A minibinder against a CGNR zinc finger protein

Our target is a zinc finger CGNR domain-containing protein from Actinomycetota. The site is formed mostly by helices and loops near the beginning of its chain, with a few residues from the far end.

Here is the target sequence: MSELGPLTGEPLALDLVNTRPATGDLLTTPGDLRAWLGLQADRFAEARELLATEFTAADLAAVRELREHIARALEHVRAGTRPPAADLEAVNRAQRAAPAISELTWNGETVTATHRRTGTPGARLTTWLAEGAAGLLADPAVATVRQCDAADCVMLFLPAHPRRRWCSAARCGNRVRVARHYKRRKHT

And here is our starting binder, 64 residues long: DEEERRQAFEELLRYFRELYRLMREYRGSGDLRYYFKNLYWFRYYYLYLRYYFGDRDFFRRYFN

The two are predicted to dock like this:
Amino acid sequence: MSELGPLTGEPLALDLVNTRPATGDLLTTPGDLRAWLGLQADRFAEARELLATEFTAADLAAVRELREHIARALEHVRAGTRPPAADLEAVNRAQRAAPAISELTWNGETVTATHRRTGTPGARLTTWLAEGAAGLLADPAVATVRQCDAADCVMLFLPAHPRRRWCSAARCGNRVRVARHYKRRKHT
Amino acid sequence: DEEERRQAFEELLRYFRELYRLMREYRGSGDLRYYFKNLYWFRYYYLYLRYYFGDRDFFRRYFN
Repeated sequence: MSELGPLTGEPLALDLVNTRPATGDLLTTPGDLRAWLGLQADRFAEARELLATEFTAADLAAVRELREHIARALEHVRAGTRPPAADLEAVNRAQRAAPAISELTWNGETVTATHRRTGTPGARLTTWLAEGAAGLLADPAVATVRQCDAADCVMLFLPAHPRRRWCSAARCGNRVRVARHYKRRKHT
Repeated sequence: DEEERRQAFEELLRYFRELYRLMREYRGSGDLRYYFKNLYWFRYYYLYLRYYFGDRDFFRRYFN
């Protein structure tokens, strides 16, 4: 099922940028945010905690705006050029809205710490996404982020294997192999 | 090739119908994670089928 579906399971910031495939924007209503969080909830407690939220149009706009800042920053980093300062600052600003703390409690035997984020659901969501983006952009591995080799595909991924060329072997890799096969037959 | 495109269309339509069924089945289950994950896949396939196959009558025909 997953090989023919949307690209998922990349670093959080890439999964966010990939909500705009060539087929159309997957984040067009506040309910789309909940649907996307459903996708993320297998990996992230933050997504699970926010899944019951009814997001506002303003929350959607904030996420969409952050997505575009991240996408531009990634475009420059992948090209080996300096990202626009405004895009990095937008990510920094989003991180300040609802930063997480390690909240300490006593469980009767030891001190324990839990990751806690407070704020409006929209602020918690955008800060969490911006933290993911900051982590990716500052990671040296970001230089290996690739765009899918298939025509008309805009998906970005962080290859686990340096020779990975497509976001999905089933969807995109097969299309390219078939096209090259037909080209060779016509010219031989 | 048109035959491979037709097979891909039918395979995706089968996945689309299965996601539609699962979404309706789990709507009242209380498992928000599962419901919303399937909703995202449903919207993805809807846009994908519309973009690549473009047959608006296909949706009326298969879901009326």

Every structure and every statement about binding here comes from a computational prediction, and none from an experiment.

The binder's second helix lies across the site. Its early turns meet the target's Ala35, Leu39, Asp42 and Leu51, and its later turns reach the target loops around Pro6 and Thr23. Each mutation is made on the best design so far, which we call the reference.

We begin in the binder's second helix with Tyr48 to Phe, which is predicted to bind worse. The tyrosine only grazes the target's Thr23 and Arg171, yet with phenylalanine the binder cannot be placed reliably. Those faint contacts do not explain the loss.

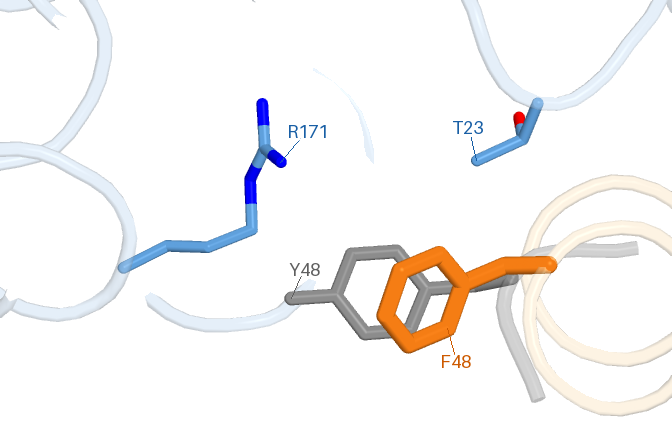
Tyr48 to Phe, overlaid on the reference pose near target Thr23 and Arg171, with the old side chain gray, the new one orange and target residues blue. In every panel, a dashed line is a polar contact in that particular model; the text follows the consensus of the predictions, so the two can differ.

Phe36 to Gln is predicted to bind more weakly. The ring rests against the target's Arg34, Ala35 and Leu51, while the glutamine design has no dependable pose. A polar amide is probably a poor cover for this largely nonpolar patch.

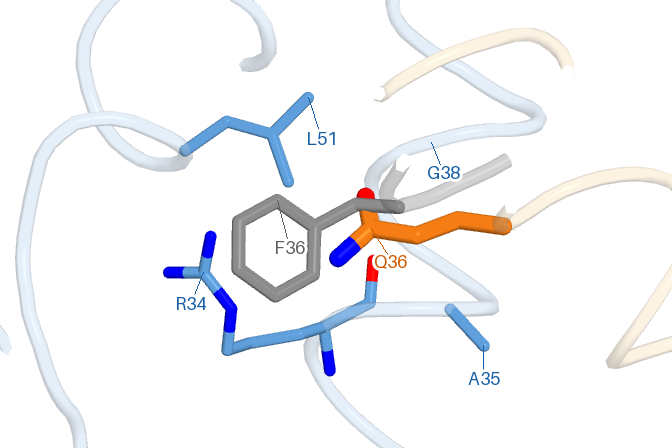
Phe36 to Gln, with target Arg34, Ala35, Gly38 and Leu51.

Next comes Lys37 to Leu, predicted to be deleterious. The lysine lies against the target's Leu39 and forms a salt bridge with its Asp42. Leucine is greasy but cannot pair with a charge, which may be why the binder's placement becomes uncertain.

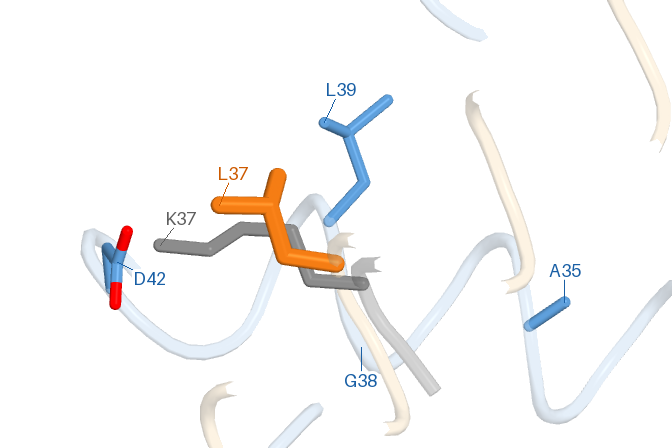
Lys37 to Leu, overlaid on the reference pose beside target Leu39 and Asp42.

Changing the binder's Leu39 to Met gives a design predicted to bind worse. Leucine touches the target's Ala35, and with methionine no clear pose emerges. Both are hydrophobic, so the branched, less flexible shape of leucine may matter.

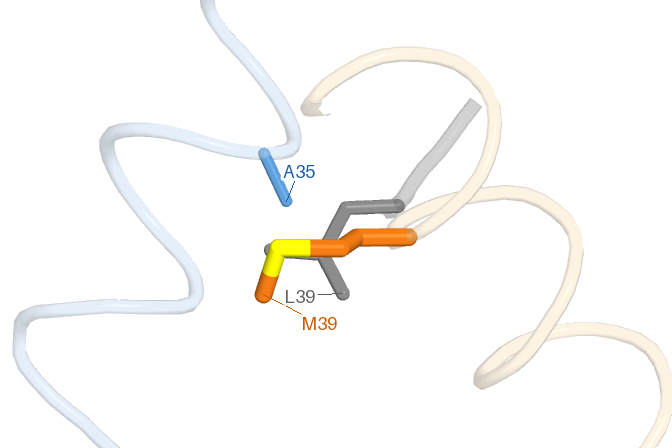
Binder Leu39 to Met, facing target Ala35.

At the same position, Leu39 to Pro is predicted to be deleterious. In place of the contact with target Ala35, we again have an uncertain complex. Proline lacks the backbone hydrogen that a helix needs, and it could distort the binding helix.

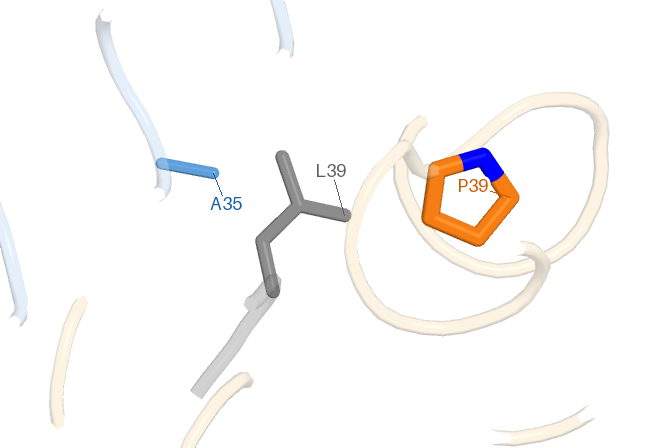
Binder Leu39 to Pro, overlaid on the reference pose by target Ala35.

With Tyr40 to Phe, the binder is predicted to bind more weakly. The tyrosine nestles among the target's Pro6, Leu26, Ala35, Trp36 and Leu39. Only its hydroxyl is removed, yet the pose becomes unreliable, suggesting that this group helps, at least in the starting sequence.

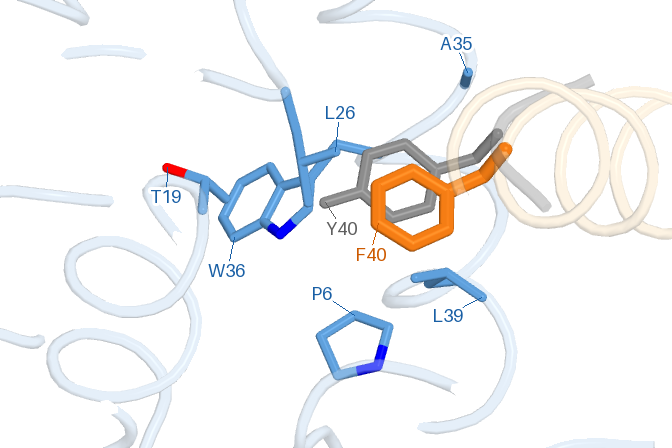
Tyr40 to Phe, among target Pro6, Leu26, Ala35, Trp36 and Leu39.

Over in the binder's first helix, Ala8 to Glu is predicted to bind better. Neither residue holds a steady contact with the target in this comparison, and the binder's Trp41 loses touch with target Ser2. The contacts leave the gain unexplained. We keep Glu8, and this design becomes the reference.

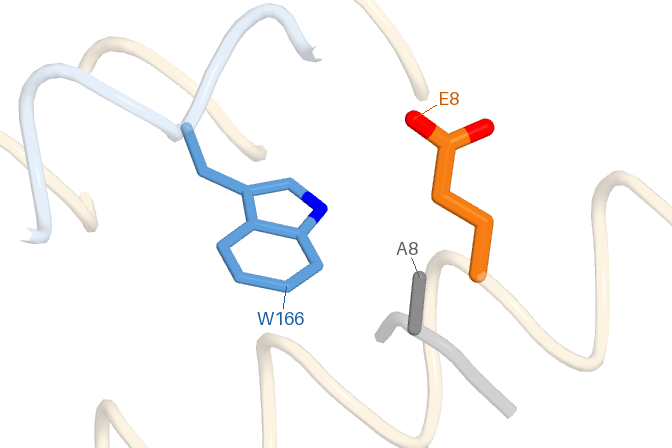
Ala8 to Glu, shown with target Trp166.

Tyr51 to Asp is predicted to bind far worse than this reference. Late in the second helix, the tyrosine leans on the target's Ala22 and Thr23, and with aspartate there is no trustworthy pose. A short, charged side chain probably cannot replace a broad ring against that loop.

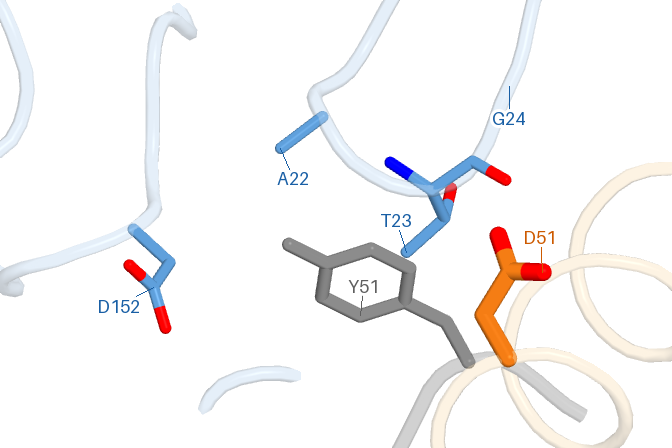
Tyr51 to Asp, overlaid on the reference pose near target Ala22, Thr23, Gly24 and Asp152.

What about Tyr51 to Phe? It is predicted to bind far more weakly. A ring remains available for the target's Ala22 and Thr23, but the placement is again uncertain. Taken together, the two mutations suggest that this position needs the whole tyrosine, although the contacts show no partner for its hydroxyl.

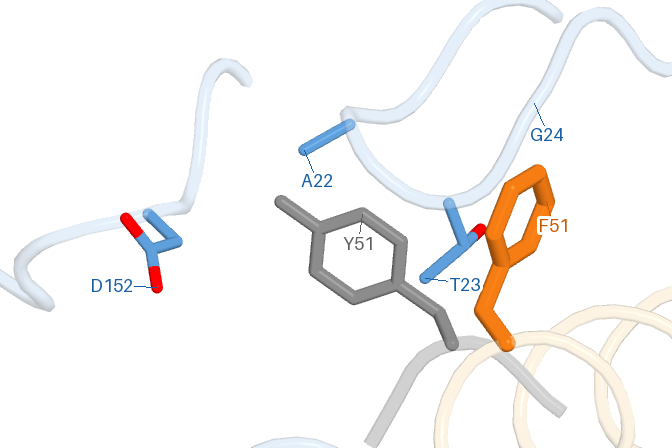
Tyr51 to Phe, overlaid on the reference pose near target Ala22, Thr23, Gly24 and Asp152.

Early in the second helix, Arg33 to Gln is predicted to be beneficial. Arginine forms a salt bridge with the target's Asp42, but it also sits near the target's positive Arg48. Glutamine keeps the packing against target Ala41 and Leu51 and hydrogen bonds to Asp42, and the pose shifts. Relief from charge repulsion plausibly outweighs the lost salt bridge. The reference now carries Glu8 and Gln33.

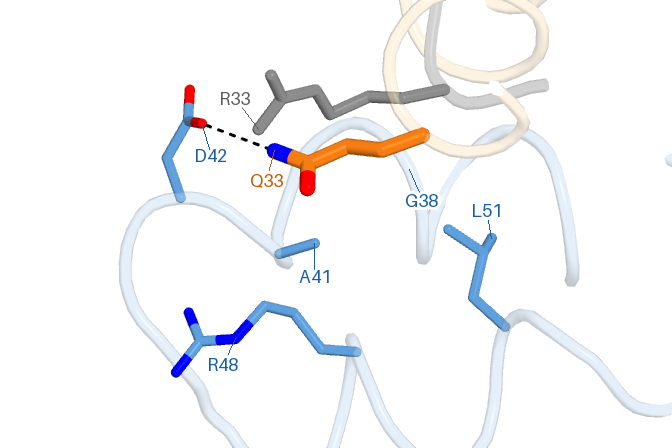
Arg33 to Gln, with target Ala41, Asp42, Arg48 and Leu51.

Phe36 to Ile is predicted to be strongly deleterious. Phenylalanine still covers the target's Arg34, Ala35 and Leu51 in the reference, whereas the isoleucine design cannot be docked with confidence. Since glutamine also fares poorly here, the patch seems to want a large, flat ring, and hydrophobicity alone appears insufficient.

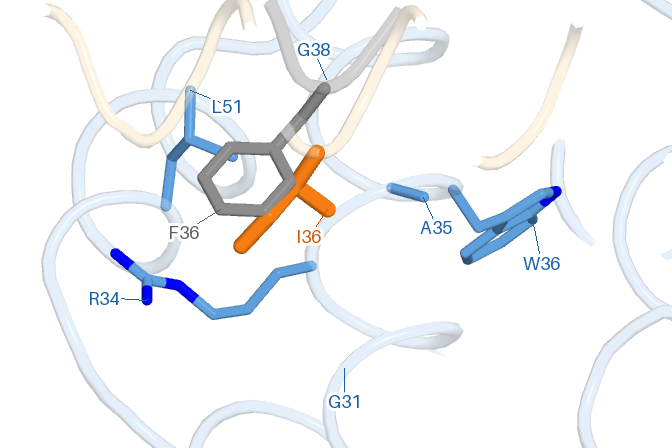
Phe36 to Ile, overlaid on the reference pose against target Arg34, Ala35 and Leu51.

For Gln33 to Tyr, the prediction is that it binds worse. Tyrosine retains the contacts with target Ala41 and Leu51 and the hydrogen bond to Asp42, and now presses against Asp42 too. The binder's Trp41 also picks up target Ser2 and Gly5. Added contacts, then, need not mean a better design. Perhaps the bulky ring fits less comfortably, but the contacts do not show why.

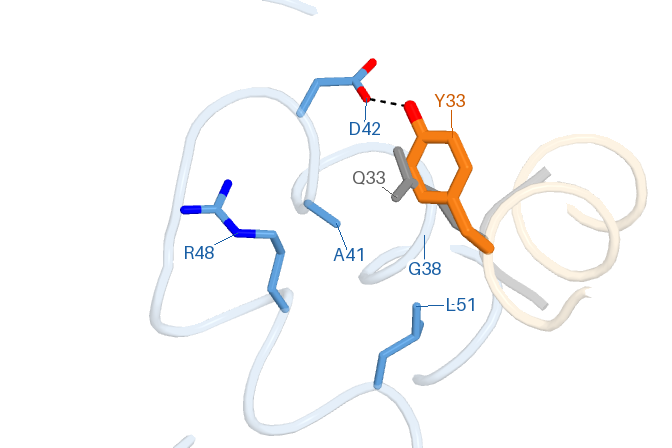
Gln33 to Tyr, with target Ala41, Asp42, Arg48 and Leu51.

We return to Tyr40 to Phe, now alongside Glu8 and Gln33, and it is predicted to be neutral. Either ring touches the target's Leu26, Ala35, Trp36 and Leu39. The binder's Trp41 and Tyr44 gain contact with target Gly5, while its Leu47 loses target Gly24. The ring seems to do the main work, and the value of the hydroxyl apparently depends on the rest of the binder. The reference keeps tyrosine.

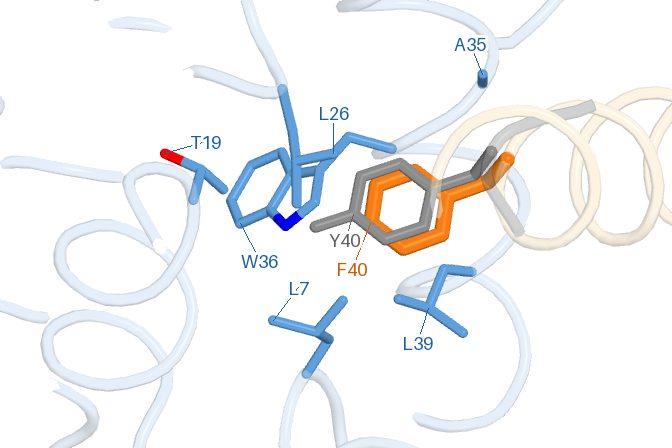
Tyr40 to Phe, surrounded by target Leu26, Ala35, Trp36 and Leu39.

In the first helix, Leu12 to Val is predicted to bind far more weakly. This leucine has no persistent target contact in the reference, yet valine leaves the pose in doubt. Valine is smaller and less suited to helices, so it may disturb the binder's own fold.

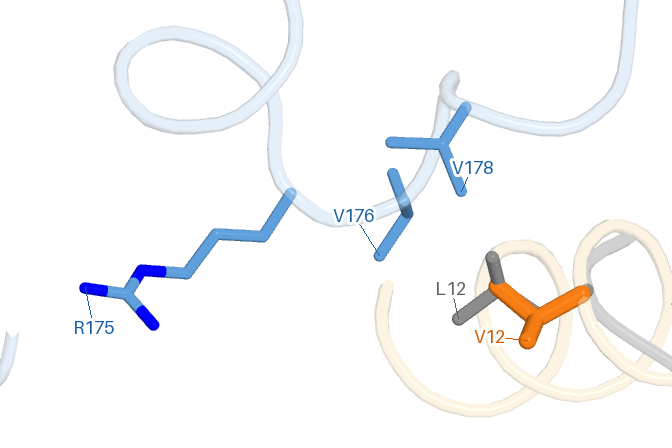
Leu12 to Val, overlaid on the reference pose with target Arg175, Val176 and Val178.

One turn along, Tyr15 to Arg is predicted to bind more tightly. Neither side chain touches the target steadily, and the differences lie elsewhere. The binder's Tyr40, Trp41 and Tyr44 gain contacts with target Pro6, Gly5 and Leu4, respectively. Meanwhile Trp41 leaves target Leu39, and the binder's Tyr52 loses a hydrogen bond to target Arg175. The benefit may be indirect, through closer seating on the target's opening loop. Arg15 joins the reference.

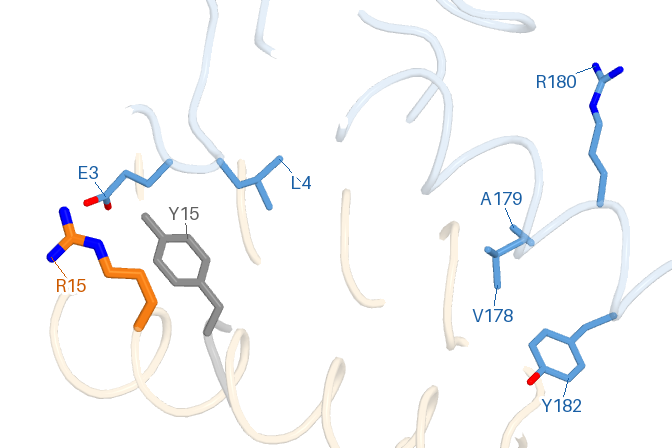
Tyr15 to Arg, with target Glu3, Leu4, Val178 and Tyr182.

The best design overall therefore combines Ala8 to Glu, Arg33 to Gln and Tyr15 to Arg, and it is predicted to bind far better than the start. In its confidently modelled interface, Glu8 forms a salt bridge with target Arg175, Tyr48 hydrogen bonds to that same arginine, and Leu12 touches target Leu4. These contacts may help account for the earlier outcomes at those positions.

Its sequence is: DEEERRQEFEELLRRFRELYRLMREYRGSGDLQYYFKNLYWFRYYYLYLRYYFGDRDFFRRYFN

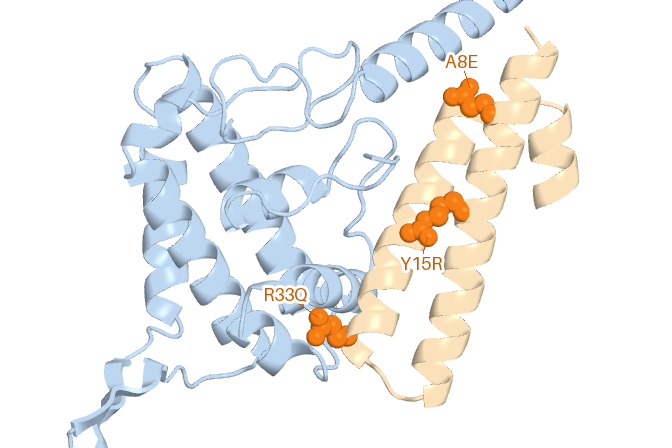
The final complex, with the target pale blue, the binder pale orange and the side chains that differ from the start as orange spheres.

So what does this target want from a binder? The predictions favor a helix with an aromatic face: Phe36 over the target's Ala35 and Leu51, a ring at position 40 beside the target's Leu26 and Trp36, and Tyr51 on the target's Ala22 and Thr23. They also prefer leucine at binder position 39 and tyrosine at 48. The binder's Trp41, Tyr44 and Tyr45 line the target's opening loop, and its Arg43 pairs with target Asp32, though no mutation tests these. Facing target Asp42, the predictions favor lysine at 37 and a neutral, modestly sized hydrogen bonder at 33. In the first helix they favor Glu8, Leu12 and Arg15. They argue against a positive charge beside target Arg48, proline within the binding helix, losing the ring at 36, and stripping the hydroxyl from Tyr48 or Tyr51.